Side-chain swaps in a minibinder against a winged helix-turn-helix regulator

The target, a winged helix-turn-helix transcriptional regulator from Alphaproteobacteria, presented a long helical surface that mixed leucines, isoleucines and tryptophans with charged side chains. A binder had to cover the nonpolar groups without stranding the polar ones away from water. All structures and binding effects described here were computed, not measured.

Target sequence: MNSEAGSVSIDGVLRALADPTRRQLYERLVRSEASIARLTEQVPISQPAVSQHIAALRAAGLLRERRQGRSTFYRADPKDLSPLIDWIARQDAFWRDALVRLDTLLSEEDQ

Starting binder, 70 residues: NPRKNRTPSEEEERQRFLRALLAIAQDNLRKYKQSLKILSPLGEYRDGVAALKKLIKESEADIARIKRAL

Predicted complex (target, then binder):
């Protein structure tokens, strides 16, 4: 199922998850939803640093949030990575075409 | 031999094509490696991880081939 509203781009996903600490937080949120306070208890960085990482993940469209009272809980759904999966799946067809053109060019050079 | 029976204009066009292809291949290789780091710990995308490992190996070989042709 494609989600067009607030769509996730592969470049956005890759930038957001380039940082190893941010990836670690993302992985935790795939396994279990958590507030920023709860995440901070689980990692060796400050709460402002956790908050910055969460903001970056939100901006990339990789988090969903749920309010309960005055708390916000974040979670990650790995299905939101489907643009990355789709891009990977398309690479075989793309490269097959490009490599045929390359092979043709190199064959003509040998004649 | 980087050039056989080519005019200077044909060699320029060939070089432009190979450099563009190399840039795309190198950029994609970086993305494949980063994608592997993202997807491997999740466990959910085993087929995607296998595809990435294959793409990485093939891309490294193709890049080497393009570089030799330059």
């Amino acid at each position: 199922m494609n989600s067009e509203a607030g769509s996730v781009s592969i470049d956005g996903v890759l930038r957001a998850l380039a940082d190893p600490t941010r990836r670690q937080l993302y992985e935790r949120l795939v396994r279990s939803e958590a507030s920023i306070a709860r995440l901070t208890e689980q990692v060796p960085i400050s709460q402002p640093a956790v908050s910055q990482h969460i903001a970056a993940l939100r901006a990339a469209g990789l988090l969903r949030e749920r309010r309960q009272g005055r708390s916000t809980f974040y979670r990650a759904d790995p299905k939101d990575l489907s643009p990355l999966i789709d891009w990977i799946a398309r690479q075989d067809a793309f490269w097959r075409d490009a490599l045929v053109r390359l092979d043709t060019l190199l064959s003509e050079e040998d004649q | 031999n980087p050039r056989k029976n080519r005019t200077p204009s044909e060699e320029e066009e060939r070089q432009r094509f190979l450099r563009a292809l190399l840039a795309i291949a190198q950029d994609n290789l970086r993305k494949y490696k980063q994608s592997l780091k993202i997807l491997s710990p999740l466990g959910e995308y085993r087929d995607g991880v296998a595809a990435l490992k294959k793409l990485i190996k093939e891309s490294e070989a193709d890049i080497a081939r393009i570089k030799r042709a330059l």

The binder met the target mainly through two helices and their connecting loop. Each trial applied its swaps to the incumbent, the best design up to that point. Swaps always refer to binder positions.

1. F17L+K31R+K54D spanned both helices. Binder F17 had packed against target R101 and L105, K31 had paired with target D11 beside L14 and W87, and K54 had grazed target D92. Given these swaps, the model expected diminished binding. The arginine kept the lysine's contacts, but the leucine only brushed target L105, the aspartate had no partner, and binder L21 lost target L102. Reduced nonpolar packing was a plausible cause.

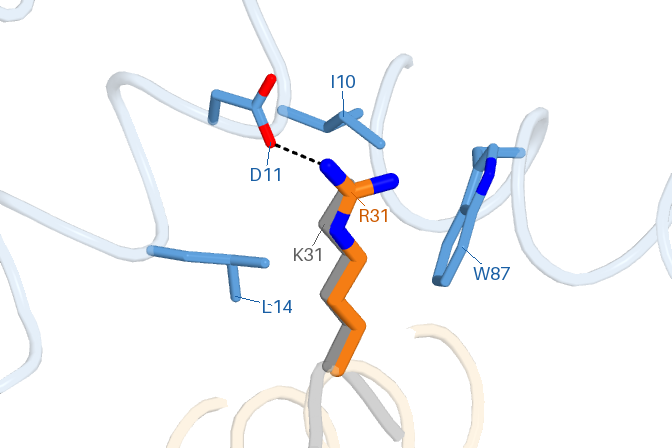
K31R with target I10, D11, L14 and W87; close-ups show old side chains gray, new ones orange and target residues blue. In every panel, a dashed line is a polar contact in that particular model; a bond that most other predictions lack is treated as absent in the text.

2. R65S replaced a second-helix arginine that formed a salt bridge with target D103. The predicted call: no real difference. The serine made no lasting contact, suggesting that the bridge contributed little net stability.

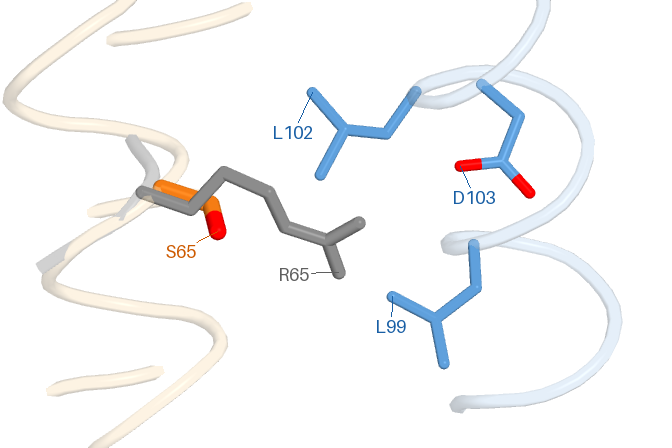
R65S with target L99, L102 and D103.

3. L52K changed a second-helix leucine resting on target I88. Applied to the incumbent, it was predicted to disfavor binding. The lysine hardly reached that isoleucine, and binder L55 lost target Q91. A charged group was probably a poor substitute on this nonpolar patch.

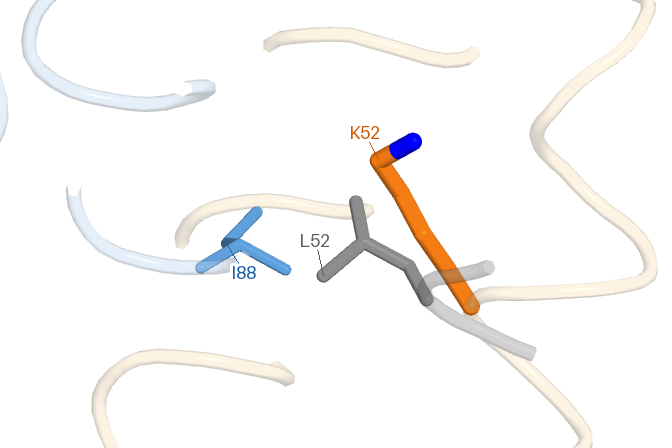
L52K with target I88.

4. Q34F+L52F+R65L altered first-helix Q34, which hydrogen-bonded to the target L14 backbone and touched A18, along with the binder's contacts to target I88 and D103. The expectation was of much weaker binding. No reliable bound arrangement emerged, so the loss could not be traced to any one swap.

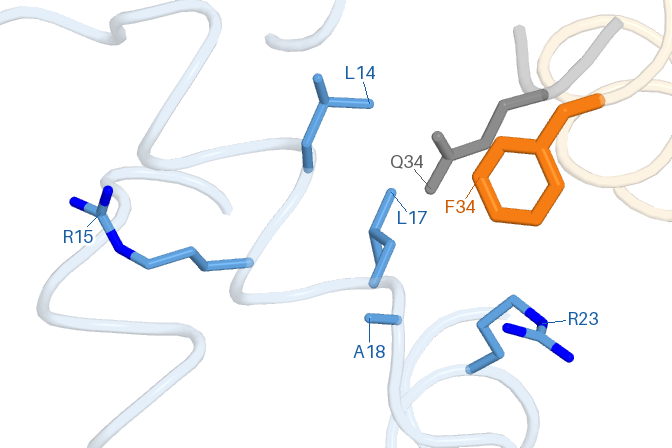
Q34F with target L14, L17, A18 and R23.

5. S35Y enlarged a first-helix serine lying against target L84. According to the structural model, binding decreased sharply. The complex could not be placed with confidence; the ring may have been too large for the space.

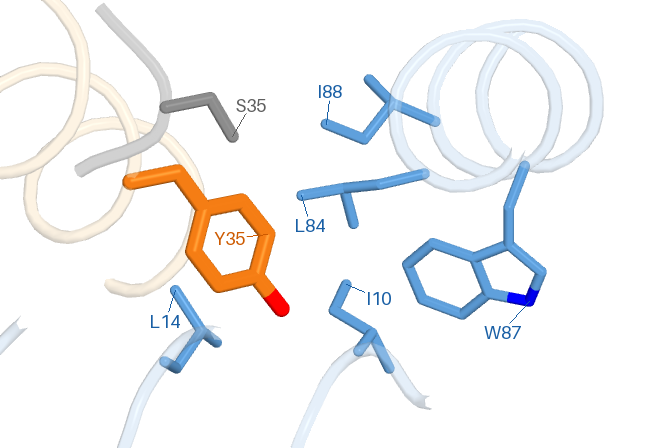
S35Y with target L14, L84, W87 and I88.

6. F17Y+S35Q+P41R changed first-helix residues that touched target R101 and L105, L84, and E27, respectively. Given these swaps, the model expected greatly diminished binding. The binding geometry was again uncertain. Crowding at binder position 35 was possible, although the glutamine was not tested alone.

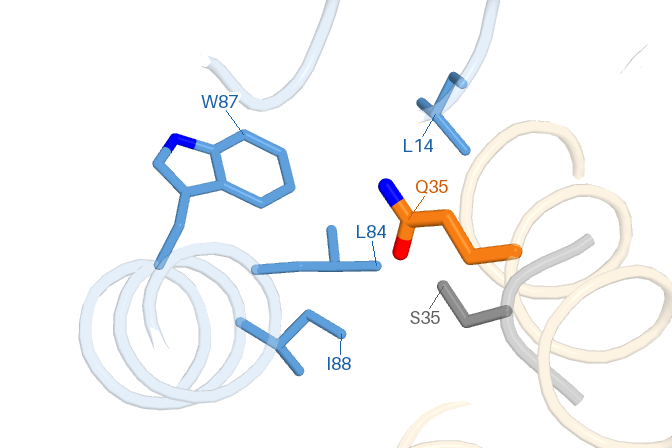
S35Q with target L14, L84, W87 and I88.

7. S35W put tryptophan in place of the serine beside target L84. The predicted call: far worse. No dependable complex resulted. Together with the tyrosine, this suggested that nonpolar surroundings could not reward a side chain for which they had no room.

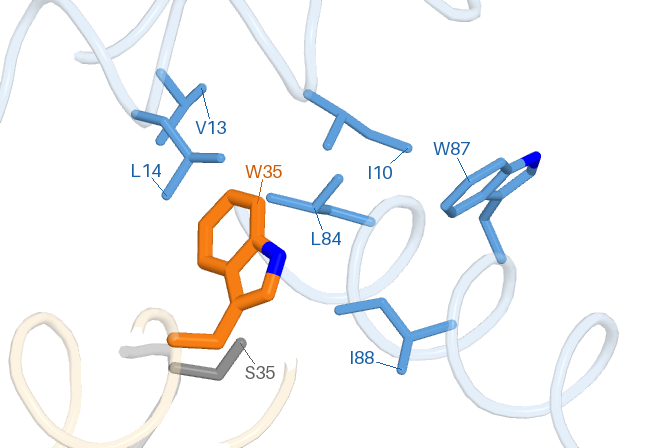
S35W with target L14, L84, W87 and I88.

8. L39F replaced a first-helix leucine packed against target L84 and I85. Applied to the incumbent, it disfavored binding in the prediction. The ring added contacts with target L81 and I88, but binder Y45 lost its packing and backbone hydrogen bond to target P78. The extra bulk apparently cost the neighboring loop more than it gained.

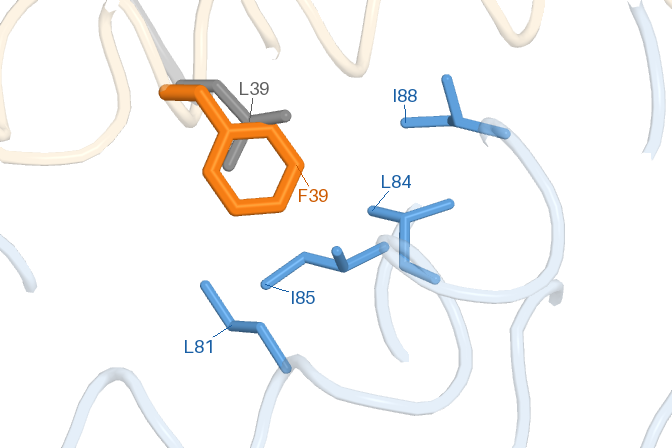
L39F with target L81, L84, I85 and I88.

9. G48N added a side chain in the second helix, where glycine had only grazed target I88. The expectation was of stronger binding, and this design became the incumbent. The asparagine packed against target I85, while binder Y45 gained target L81 and binder N28 settled against target Q91. Filling a gap probably tightened the surrounding interface.

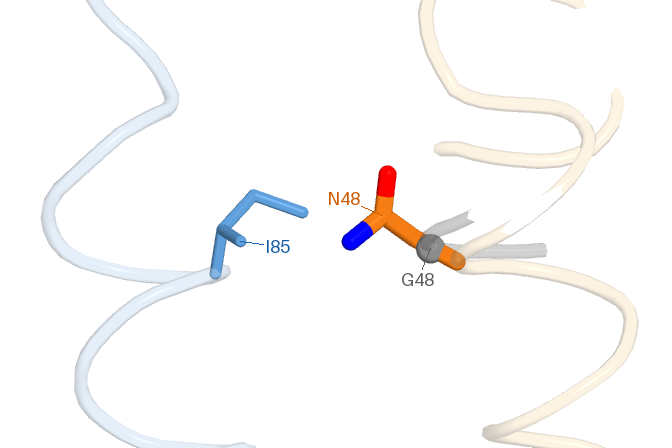
G48N with target I85.

10. R14K+P41L+E44D involved a first-helix salt bridge to target E109, the proline against target E27, and a loop glutamate against target P78. According to the structural model, binding was essentially unaffected, and the swaps were not kept. The lysine preserved the bridge and the leucine added target R23, while the shorter aspartate lost P78. Gains and losses may have balanced.

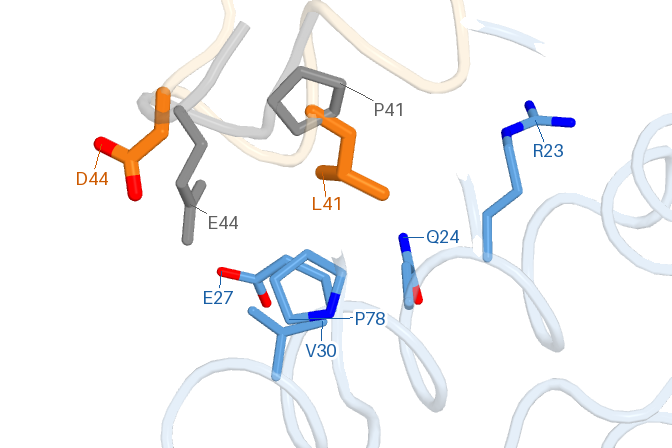
P41L+E44D with target R23, E27, V30 and P78.

11. I38V shortened a first-helix residue touching target L14, L17 and L84. Given this swap, the model expected largely unaltered binding. The valine retained only target L17, so a smaller branched hydrophobe apparently sufficed.

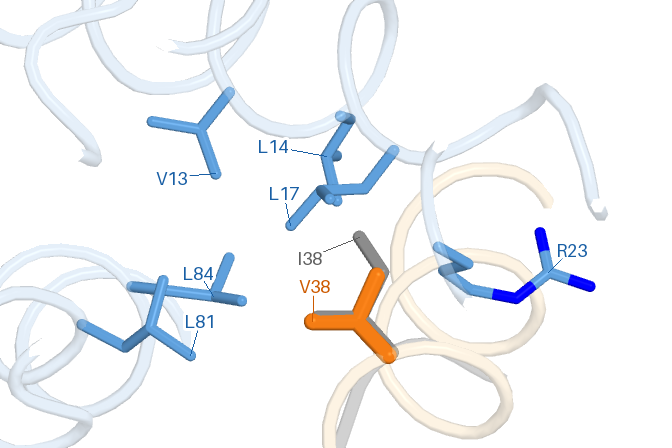
I38V with target L14, L17 and L84.

12. N28D charged a first-helix residue that packed against target W87 and Q91 and hydrogen-bonded to the latter. The predicted call: about the same, leaving the incumbent in place. The aspartate accepted a hydrogen bond from target W95, while binder Y32 bonded to target Q91, perhaps an even exchange.

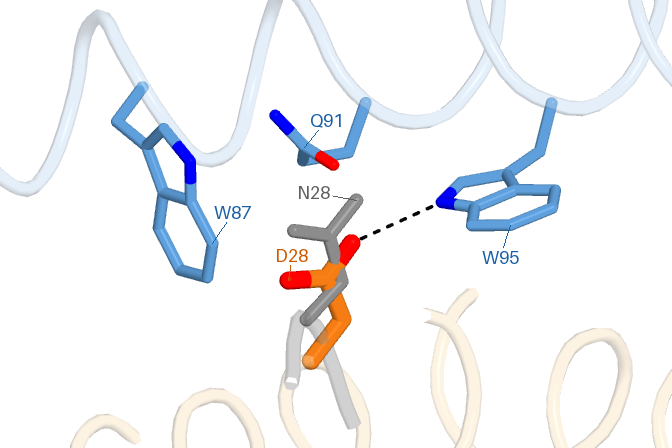
N28D with target W87, Q91 and W95.

13. Q34F+P41L+Y45E changed binder Q34, now only brushing target L14; P41, against target E27; and loop Y45, which covered target P78, L81 and I85 and bonded to the P78 backbone. Applied to the incumbent, the set was predicted to disfavor binding strongly. The phenylalanine reached target L14, L17 and R23, but the leucine made only glancing contacts and the glutamate none that lasted. Losing the tyrosine was a likely contributor, though not isolated.

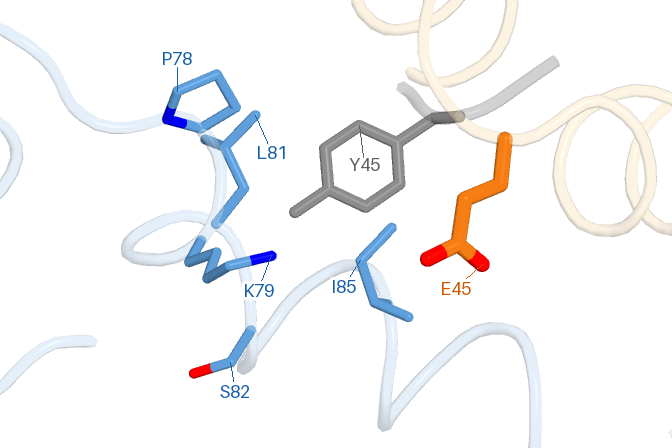
Y45E with target P78, L81 and I85.

14. Q34Y+I38G+L52I altered the binder's light contact with target L14, its packing on L14, L17 and L84, and its contact with I88. The expectation was of much weaker binding. The tyrosine packed against target L14 and A18 and the isoleucine kept I88, but the glycine scarcely touched anything. Glycine may have left a cavity and loosened the helix, although every design with a ring at position 34 also fared poorly.

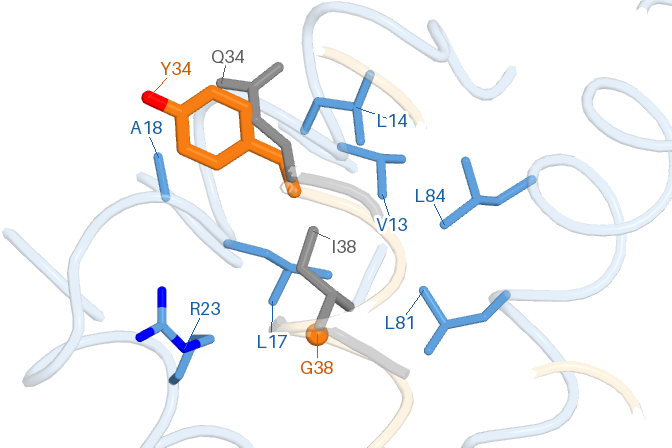
I38G+Q34Y with target L14, L17, A18 and L84.

15. P2R changed an N-terminal loop residue that had no persistent target contact. According to the structural model, binding was practically unaffected. The arginine likewise found no partner, consistent with a position outside the interface.

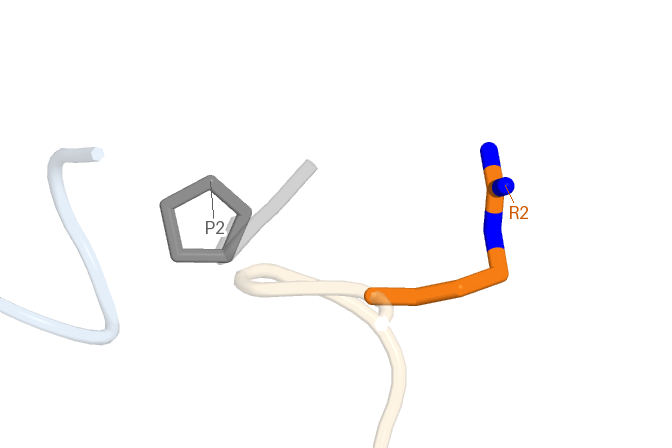
P2R, with the old binder overlaid on the new pose and no target residue close enough to draw.

16. L39K+L42V+D62R replaced binder L39, against target L84 and I85; nearby L42, grazing target Y26, E27, V30 and L81; and second-helix D62, against target L99. Given these swaps, the model expected diminished binding. The lysine traded its packing for a backbone hydrogen bond with target E27, the valine met P78, and the arginine lay against W95 and L99. The lost leucine packing at position 39 may have outweighed these additions.

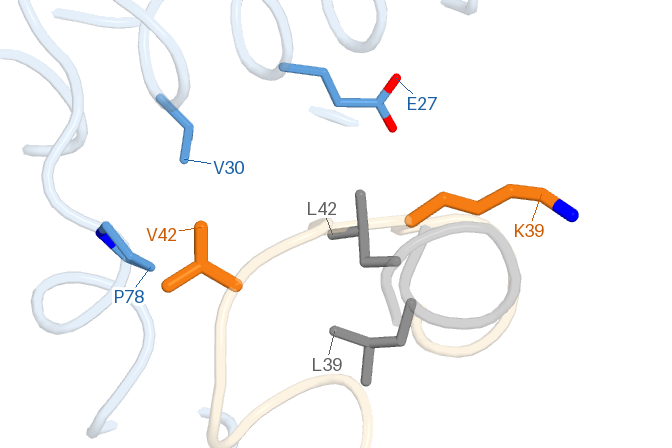
L39K+L42V with target E27, V30 and P78, the old binder overlaid on the new pose.

17. N28D+Y32F+D62A changed two first-helix residues touching target W87 and Q91, and the aspartate against target L99. The predicted call: better, and this design became the incumbent. Binder D28 hydrogen-bonded to target Q91 and W95, F32 extended its packing to W95, and A62 only brushed the target. Binder L21 and I24 also gained target F94. Since N28D alone had been neutral, the gain probably required at least one other swap, perhaps by removing a hydroxyl or a charge from nonpolar surroundings.

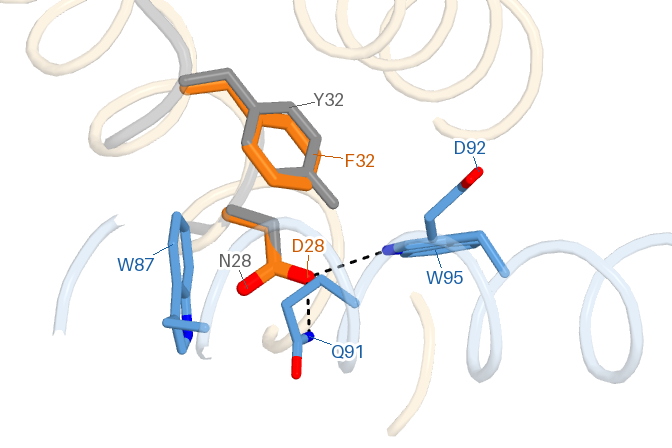
Y32F+N28D with target W87, Q91, D92 and W95.

18. E44S shortened the loop glutamate that rested on target P78. Applied to the incumbent, it was predicted to be roughly binding-neutral and was not kept. The serine lost that contact, which therefore seemed dispensable.

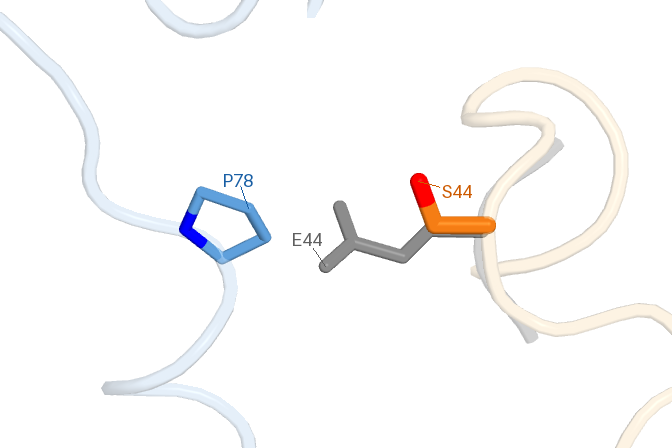
E44S with target P78.

19. L21E+K31Q+E44I altered first-helix L21, packed against target F94, W95 and L102; K31, paired with target D11; and the loop contact with target P78. The expectation was of much weaker binding. The glutamate lost the leucine's packing, and the glutamine kept target L14 and W87 but lost the salt bridge; the isoleucine still touched P78. A charge facing the aromatic patch and the missing ion pair could both have contributed.

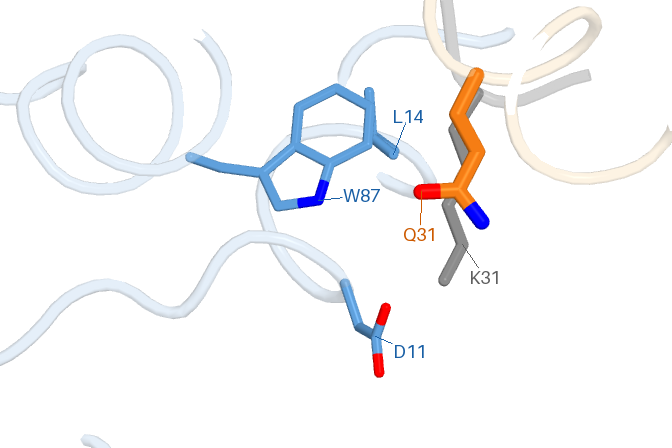
K31Q with target D11, L14 and W87.

The best design overall came from trial 17 and carried N28D+Y32F+G48N+D62A. It was predicted to bind far better than the starting design, with a confidently modelled interface.

Final binder: NPRKNRTPSEEEERQRFLRALLAIAQDDLRKFKQSLKILSPLGEYRDNVAALKKLIKESEAAIARIKRAL

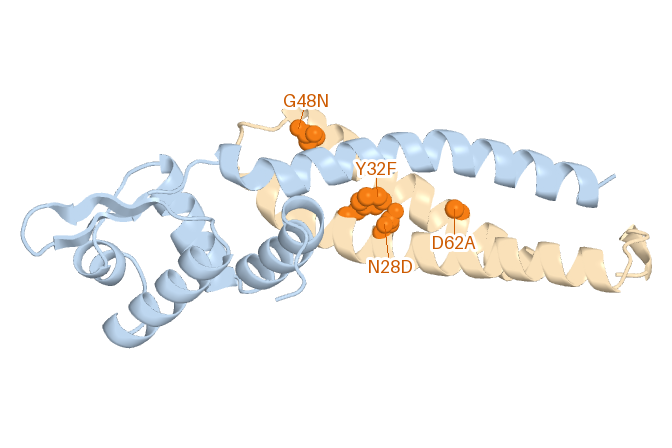
The final complex, with the target pale blue, the binder pale orange and side chains differing from the start as orange spheres.

The predictions favored a largely nonpolar binder face with closely fitted side chains. Single swaps supported leucine over phenylalanine at binder position 39, against target L84 and I85; leucine over lysine at 52, against target I88; and asparagine over glycine at 48, against target I85. Position 35 favored small serine beside target L84, and 38 accepted isoleucine or valine.

Combined swaps gave less direct support for binder F17 and L21 on the target patch spanning F94 to L105, F32 against target W87 and W95, and Y45 at target P78. The preferred design also placed the hydrogen-bond acceptor D28 by target Q91 and W95, positive K31 by target D11, and alanine at 62. Binder positions 2, 44 and 65 tolerated the swaps tried singly there. The predictions argued against bulk at 35 and 39 and charge in place of packing leucines, and, more tentatively, against rings at 34 and glycine at 38.